# A minibinder against a Bacteroidota GNAT family N-acetyltransferase

Target sequence: MILLPIHQTLSENTQFLNHPDCEPGLSMTIEFFNKIGYHPPWIGYYAQLDGNLVGGCAFKGKPKNGRVEIAYGTFPQYQHQGVGAEMCNQLVQLALETDPTVTVTARTLPEESYSTRILKKNGFVHLGTIWDDDDGDVWEWEYIRSK

Starting binder, 94 residues: MSKESEEVYERLLRLYPFFSGLGFRLRFLIFFILKLFDSVDAEQGKRLVELMEKYKENPSRELKREIFKLLNEIYKGINKKENYASDFFAYAFI

Folding the sequences together gives this model.
């Protein structure tokens, strides 16, 4: 699996413009990073597997207070094939390679789902329910380095 | 689309700028509900705009929680009808 960076401007992302599964996620990702700051490698990516785009993933900005949140989504035709779990793993590895001191986090809806199973499989532990002023009630997750 | 459904759509469209400024998750969910409004259950759509109007008048955490709960229910219903299987992960992606 190869993570292809989503660049800062729409014109720099022409390789994604013709893909039916990239919108509206591409435009929203560009807008998101224009609002919060564009700081590679703490950006968004499309995942490529065997020459095909299979999903998207991102860091929700550069680390703050030693923590960085990840997000990911698998395109419909590639779901239930381990793609989501691999994107999650790739982001965790990229984060720790970039900054070994960072705590990697994720957020989900406050219910059991495919997303919560991916996080559990990738070594994340459920910390509880929190209120986010922008996102409402969410479950907070934290990656725990196994040793 | 019925006259009542058209009125609900217009109310939702007028509310969108206010709610899209509150966060990217609200912007995303409401954007997709607007784009796919023909697939939205009529009673849920009516209830949504009533809650959003109430929130805009008197913001509260409790009302915001109710709005998120209803948006997530509507979104799941749309996904069943339109087969947008990536929508859960797009929500997590954003």
């Amino acid at each position: 699996m190869i993570l292809l960076p989503i660049h800062q401007t729409l014109s720099e992302n022409t390789q994604f413009l013709n893909h039916p599964d990239c919108e509206p996620g591409l435009s929203m990702t560009i807008e998101f990073f224009n609002k919060i700051g564009y700081h590679p490698p703490w950006i968004g990516y499309y995942a490529q597997l065997d020459g095909n785009l299979v999903g998207g993933c991102a860091f929700k900005g550069k680390p703050k207070n030693g923590r960085v949140e990840i997000a990911y989504g698998t395109f419909p035709q590639y779901q239930h094939q381990g793609v989501g779990a691999e994107m999650c793993n790739q982001l965790v590895q990229l984060a720790l390679e970039t900054d070994p001191t960072v705590t990697v986090t994720a957020r989900t809806l406050p219910e059991e789902s495919y997303s919560t199973r991916i996080l559990k499989k990738n070594g994340f532990v459920h910390l509880g329910t929190i209120w986010d002023d922008d996102d409402g009630d969410v479950w907070e997750w934290e990656y725990i380095r196994s040793k | 689309m019925s006259k009542e459904s058209e009125e609900v759509y217009e109310r939702l469209l007028r509310l969108y700028p206010f709610f899209s400024g509150l966060g990217f998750r609200l912007r995303f969910l409401i954007f997709f509900i607007l784009k796919l409004f023909d697939s939205v259950d009529a009673e849920q759509g009516k209830r949504l705009v009533e809650l959003m109007e109430k929130y805009k008048e008197n913001p509260s955490r409790e009302l915001k929680r109710e709005i998120f709960k209803l948006l997530n229910e509507i979104y799941k219903g749309i996904n069943k009808k339109e087969n947008y299987a990536s929508d859960f992960f797009a929500y997590a992606f954003i």

The target is a GNAT family N-acetyltransferase from Bacteroidota. In the starting complex, binder helix 2 lies along a target helix bearing Pro24, Met28 and Glu31. Binder helix 4 meets the target's Leu109, Trp131 and acidic stretch from Asp133 to Asp137, while helix 5 reaches target Leu109 and Ser115. All the structures and outcomes described here are computed predictions for the interface, not measurements.

## The aromatic side chains of helices 2, 4 and 5

The first mutant, F28Y with F68W, is predicted to bind worse than the start. Binder Phe28 originally rests on target Met28, and binder Phe68 on target Asp135 and Gly136. The mutant cannot be placed reliably. Added bulk or polarity may be responsible, but the substitutions cannot be judged separately.

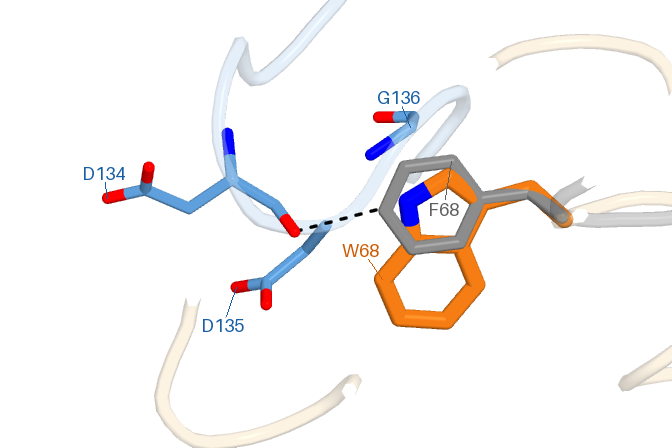
Binder substitution F68W beside target Asp134, Asp135 and Gly136, with the old side chain gray, the new one orange and target residues blue. Dashes in these pictures mark polar contacts in a single prediction; the text counts only contacts that most of the models share.

F31P with Y91E is computed to be unfavorable. Binder Phe31 had covered target Pro24 and Met28, and binder Tyr91 had leaned on target Leu109. No dependable arrangement replaces them. Proline probably disturbs helix 2, and glutamate is generally a poor partner for leucine.

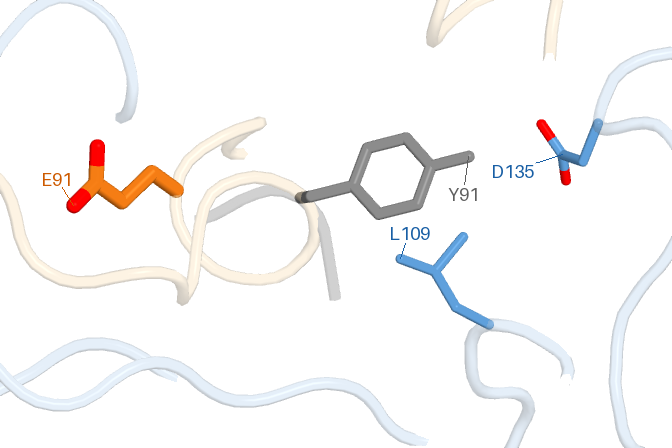
Y91E overlaid on the earlier pose, near target Leu109 and Asp135.

R61T with F89Y makes the design much less likely to bind, by the model. At the start, binder Arg61 lies against target Trp131 and binder Phe89 against target Ser115. The mutant's position is uncertain, though threonine may be too short to cover the tryptophan ring.

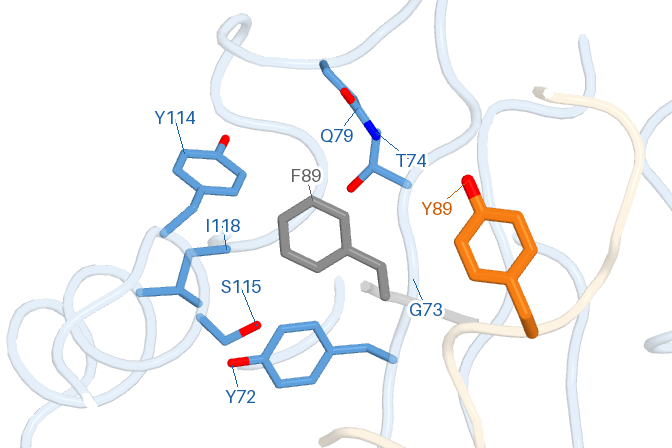
F89Y overlaid on the earlier pose, with target residues including Tyr72, Tyr114 and Ser115.

F28I with Y84H is predicted to stabilize the complex, and this mutant becomes the parent sequence, the base for further substitutions. The binder shifts, and its residue 28 moves from target Met28 to Pro24, a suitably nonpolar partner for isoleucine. Binder Tyr91 gains contacts with target Asp21 and Pro76, plus a main-chain hydrogen bond to Gly25. Binder residue 84 has no persistent target contact before or after, but either substitution could contribute to the new seating.

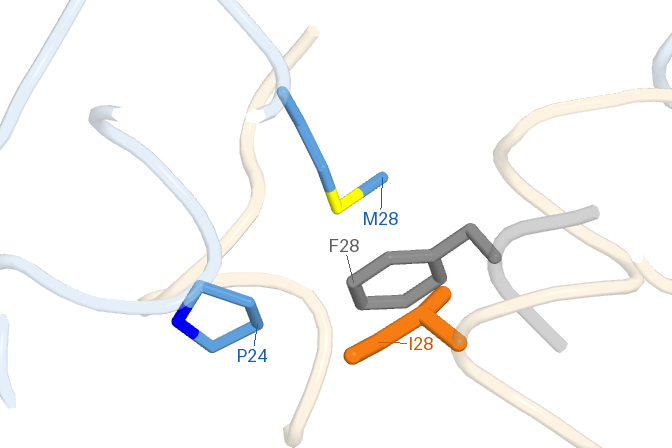
F28I on the binder, next to target Pro24 and Met28.

## The binder's tail and the helical contacts

F24V with F93L is predicted to bind far more weakly than the new parent sequence. In the parent, binder Phe24 touches target Met28, Glu31 and Phe32. Binder Phe93, in the tail, sits against a strand surface formed by target Tyr46, Gly56, Cys57, Ala58 and Tyr72. The mutant has no well-defined placement, perhaps because smaller aliphatic groups cannot cover what the rings did.

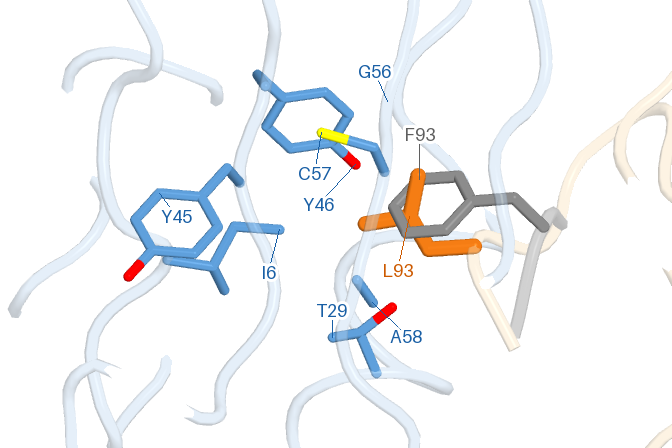
F93L among target residues including Tyr46, Gly56, Cys57 and Ala58.

Combining R61K and N83P is computed to be strongly unfavorable. Binder Arg61 had contacted target Trp131, whereas binder Asn83 occupies a loop with no lasting target contact. The mutant's docking is unresolved, and the contacts offer little explanation. Since lysine is a conservative replacement, proline's restriction of the loop is a plausible cause.

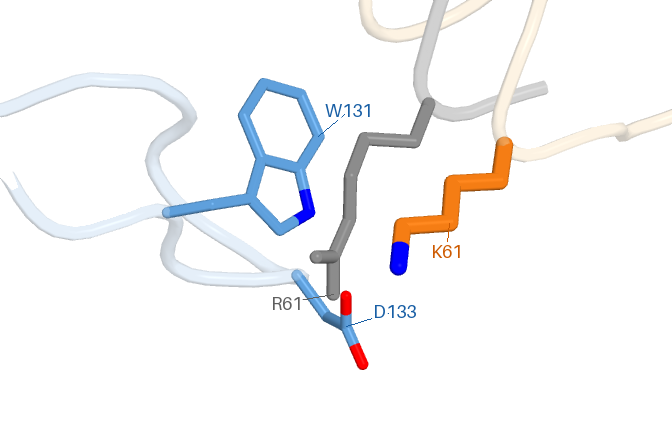
R61K beside target Trp131 and Asp133.

With I28V and F68T, predicted binding is much worse. Binder Ile28 had met target Pro24, and binder Phe68 had met target Asp135 and Gly136; the new contacts cannot be assigned. Valine has less reach, and threonine, branched at its beta carbon, may weaken helix 4.

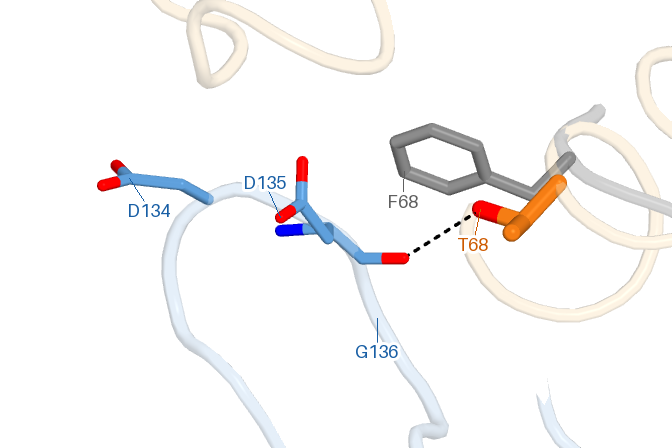
F68T facing target Asp134, Asp135 and Gly136.

The adjacent substitutions Y91F and A92V are predicted to destabilize the complex. The binder moves, and its residue 91 leaves target Asp21, Pro76 and Gly25 for Gly56 and Cys57. Binder Val92 lacks alanine's contact with target Met28, which binder Phe24 also loses, and binder Phe93 comes off target Tyr46 and Gly56. The new ring seems to compete for Phe93's place, at a cost that a new hydrogen bond from binder Arg25 to the target Asp135 backbone apparently cannot offset.

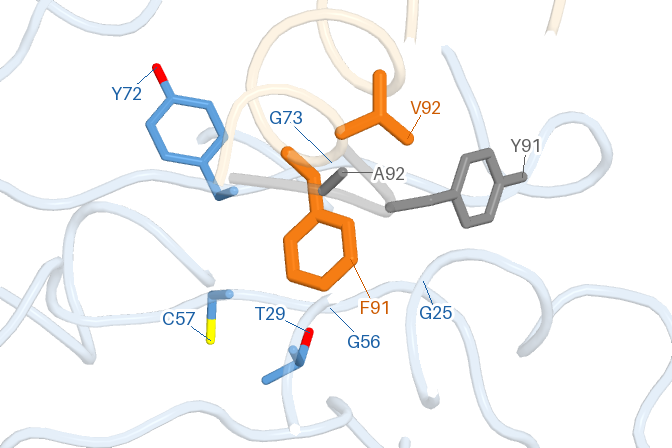
Y91F and A92V, with the old binder overlaid on the new pose, near target Gly25, Gly56, Cys57 and Tyr72.

## The acidic stretch and the strand surface

R25T with N72D is far less likely to bind, by the model. Binder Arg25 had formed a salt bridge with target Asp135, while binder Asn72 only grazed target Leu109. No trustworthy complex emerges. Removing a positive charge and adding a negative one probably suits this acidic region poorly.

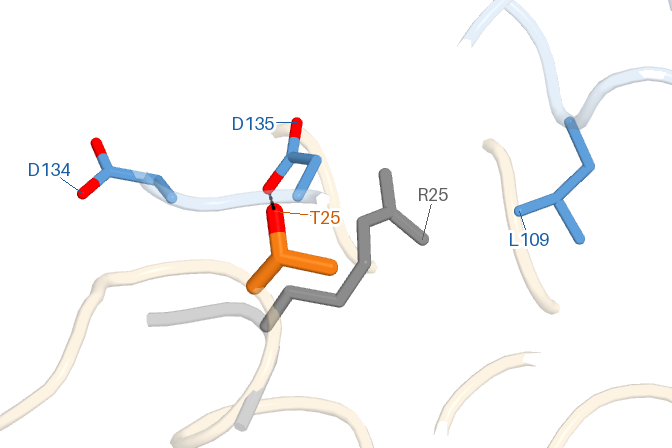
R25T near target Leu109, Asp134 and Asp135.

F24I with F93L is predicted to bind more weakly. It removes the binder's rings from target Met28, Glu31 and Phe32 and from the strand surface, leaving the orientation uncertain. The penalty is smaller than with F24V and F93L, so isoleucine may replace more of binder Phe24's nonpolar bulk than valine does.

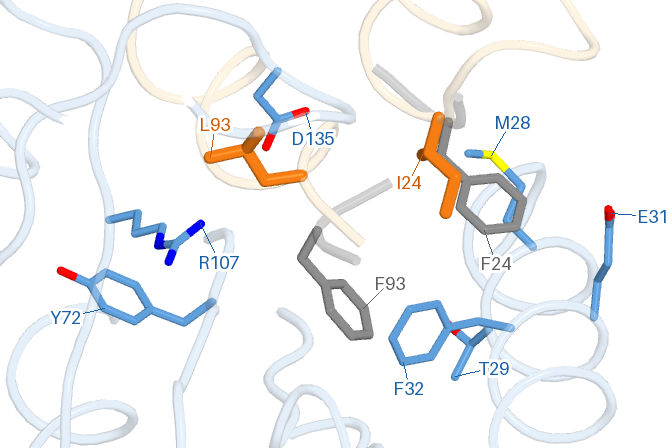
F93L and F24I overlaid on the earlier pose, with target Met28, Glu31, Phe32 and Tyr72.

R61K with F68L is predicted to bind much more tightly, and both substitutions join the parent sequence. Binder Lys61 still lies on target Trp131, although binder Lys64 loses its contact with that ring. Binder Leu68 only brushes target Asp134, Asp135 and Gly136, where phenylalanine had pressed against the latter two. Meanwhile, the backbones of binder Phe24 and Arg25 gain hydrogen bonds to target Asp134. A smaller residue at 68 may let the acidic stretch settle against helix 2, and leucine suits a helix better than threonine does, but Lys61 may share the credit.

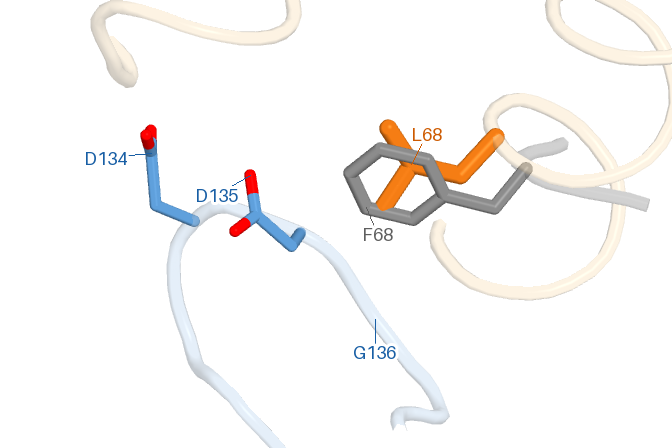
F68L alongside target Asp134, Asp135 and Gly136.

Against this parent sequence, L68F with F93L is computed to be highly unfavorable. The mutant restores a ring where binder Leu68 skimmed the acidic stretch and removes the one lying on the target strands. Its placement is unreliable, and either change could be responsible.

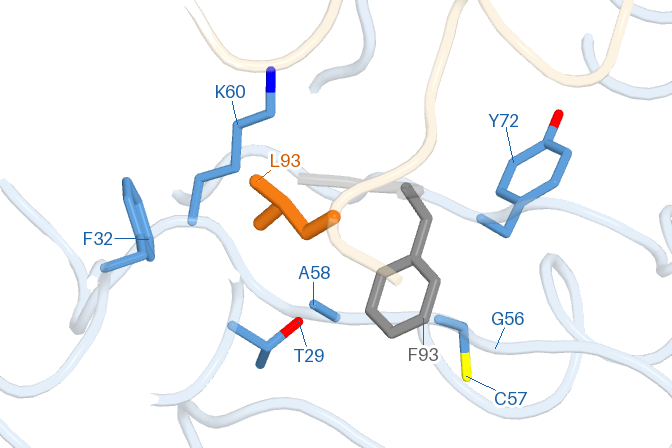
F93L with target residues including Gly56, Cys57, Ala58 and Tyr72.

I28M with L68F is predicted to destabilize the complex greatly. In the parent, binder Ile28 touches both Pro24 and Met28 of the target; the mutant finds no convincing position. Flexible methionine may fit that patch less well, but the added bulk at binder position 68 could equally explain the result.

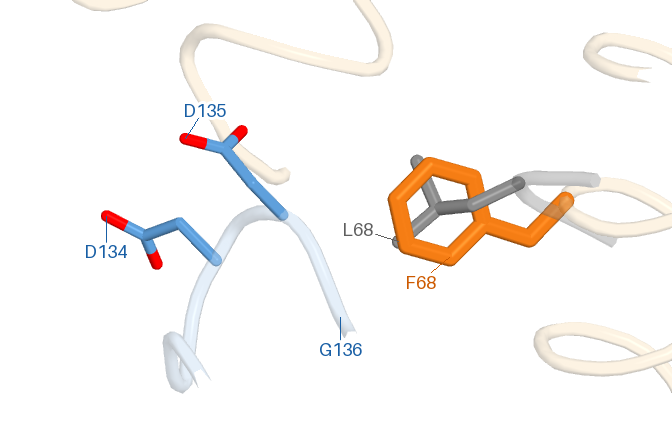
L68F next to target Asp134, Asp135 and Gly136.

## Around helix 5 and target Glu31

A85S with D87E is predicted to bind worse. Binder Ala85 had lightly touched target Gln79, and binder Asp87 both Pro76 and Gln79. Serine keeps no regular contact, while the longer glutamate hydrogen-bonds to target Thr74. However, binder Tyr91, Ala92 and Phe93 lose their respective contacts with target Gly25, Met28 and Tyr46. The new bond appears not to repay the loosening of the tail.

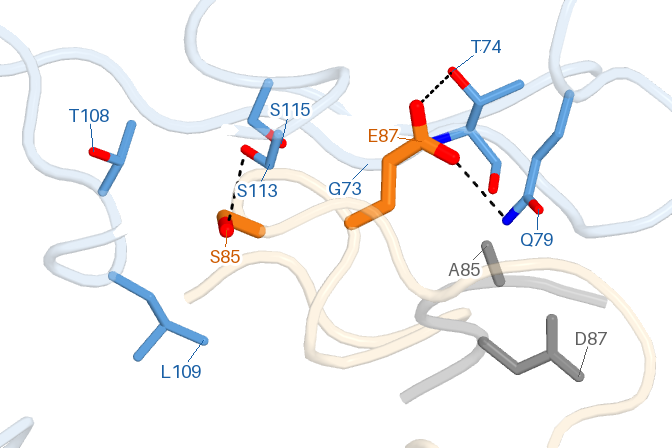
D87E and A85S, with the old binder overlaid on the new pose, near target Gly73, Thr74 and Gln79.

Pairing L68F with D87E leaves the design much less likely to bind, by the model. Both original binder residues make only glancing contacts, Leu68 at the acidic stretch and Asp87 at target Pro76 and Gln79, and the mutant's interface is undetermined. Those light contacts explain little, though larger side chains may crowd their surroundings.

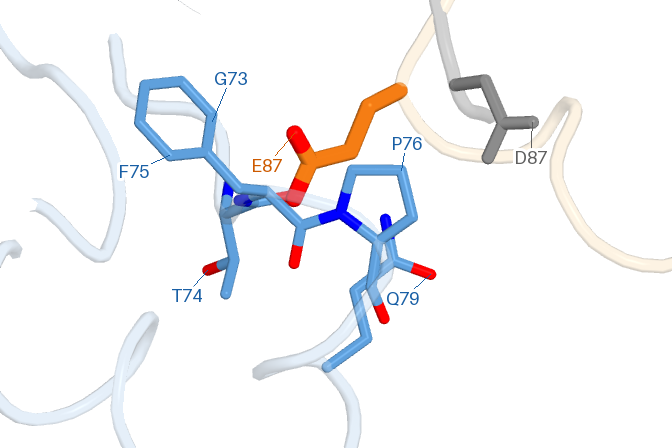
D87E overlaid on the earlier pose, beside target Thr74, Pro76 and Gln79.

For R27Y with F93L, predicted binding is far weaker. Binder residue 27 trades its salt bridge with target Glu31 for a hydrogen bond and packing against the same residue. The binder shifts, and Leu93 lies away from the surface Phe93 occupied, among target Arg107, Thr108, Leu109, Asp135 and Val138. Binder Phe31, Phe32 and Ile94 gain contacts, but its Phe24, Ile28 and Tyr91 part from target Met28, Pro24 and Asp21, respectively. The ring, the salt bridge or both may hold the parent in register.

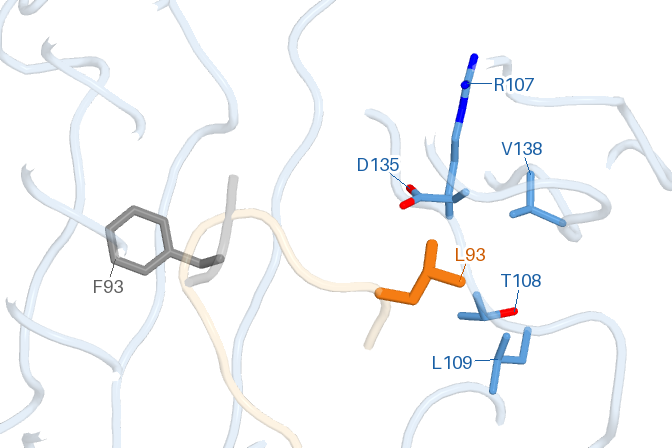
F93L, with the old binder overlaid on the new pose, among target Arg107, Thr108, Leu109, Asp135 and Val138.

L68F with I94N is computed to be very unfavorable. The binder's terminal Ile94 had rested on target Thr29 and Phe32, and the mutant cannot be docked with any certainty. Polar asparagine is probably a poor substitute there, although phenylalanine beside the acidic stretch again confounds the comparison.

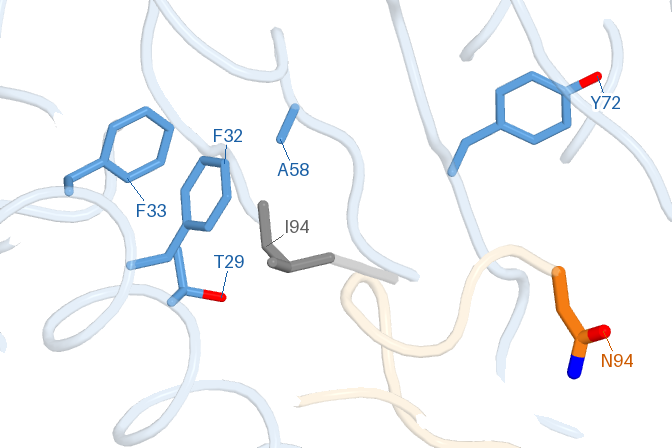
I94N overlaid on the earlier pose, near target Thr29, Phe32 and Phe33.

R27S with D87E is predicted to bind much worse. Binder Ser27 gives up arginine's salt bridge to target Glu31 and just reaches Met28, while binder Glu87 only skims target Gln79. Binder Phe24 and Arg25 also lose their backbone hydrogen bonds to target Asp134, suggesting that the disturbance spreads along helix 2.

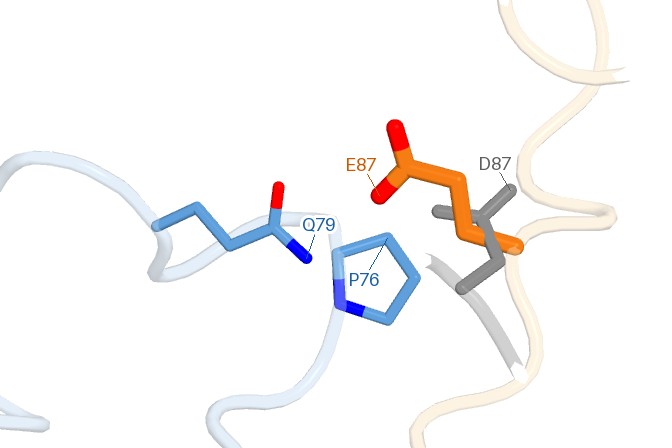
D87E beside target Pro76 and Gln79.

## The whole interface

The best design carries F28I, R61K, F68L and Y84H: MSKESEEVYERLLRLYPFFSGLGFRLRILIFFILKLFDSVDAEQGKRLVELMEKYKENPSKELKREILKLLNEIYKGINKKENHASDFFAYAFI

It is predicted to bind far better than the start, and its interface is modelled with confidence.

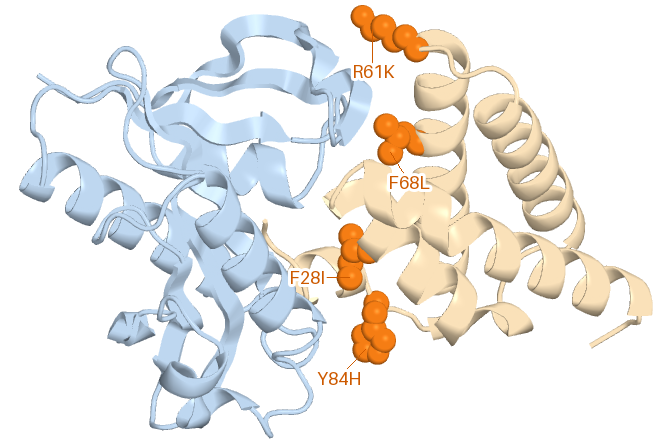
The whole final complex, with the target pale blue, the binder pale orange and side chains that differ from the start as orange spheres.

The predictions favor a binder whose helix 5 and tail spread largely nonpolar side chains over the target. Binder Phe93 covers the strands around target Gly56 and Tyr72, Ala90 meets target Gly73 to Phe75, Tyr91 meets target Asp21 and Pro76, Ala92 meets target Met28, and Ile94 meets target Thr29 and Phe32. On binder helix 2, they favor aromatic Phe24 and Phe31 and branched Ile28 against the target helix bearing Pro24 and Met28.

Around these patches, the favored design offers long, positive side chains. Binder Arg25, Arg27, Arg65 and Lys76 pair with target Asp135, Glu31, Asp137 and Glu111, respectively, and binder Lys61 lies along target Trp131. At binder position 68 the predictions favor leucine, which may leave room for target Asp134 to reach the backbone of helix 2.

They disfavor mutants that shrink the binder's rings at 24 and 93, remove its arginines at 25 or 27, put an aromatic residue or threonine at 68, lengthen Asp87, make position 94 polar, or introduce proline at 31 or 83. Because the substitutions come in pairs, each of these single-position preferences remains an inference.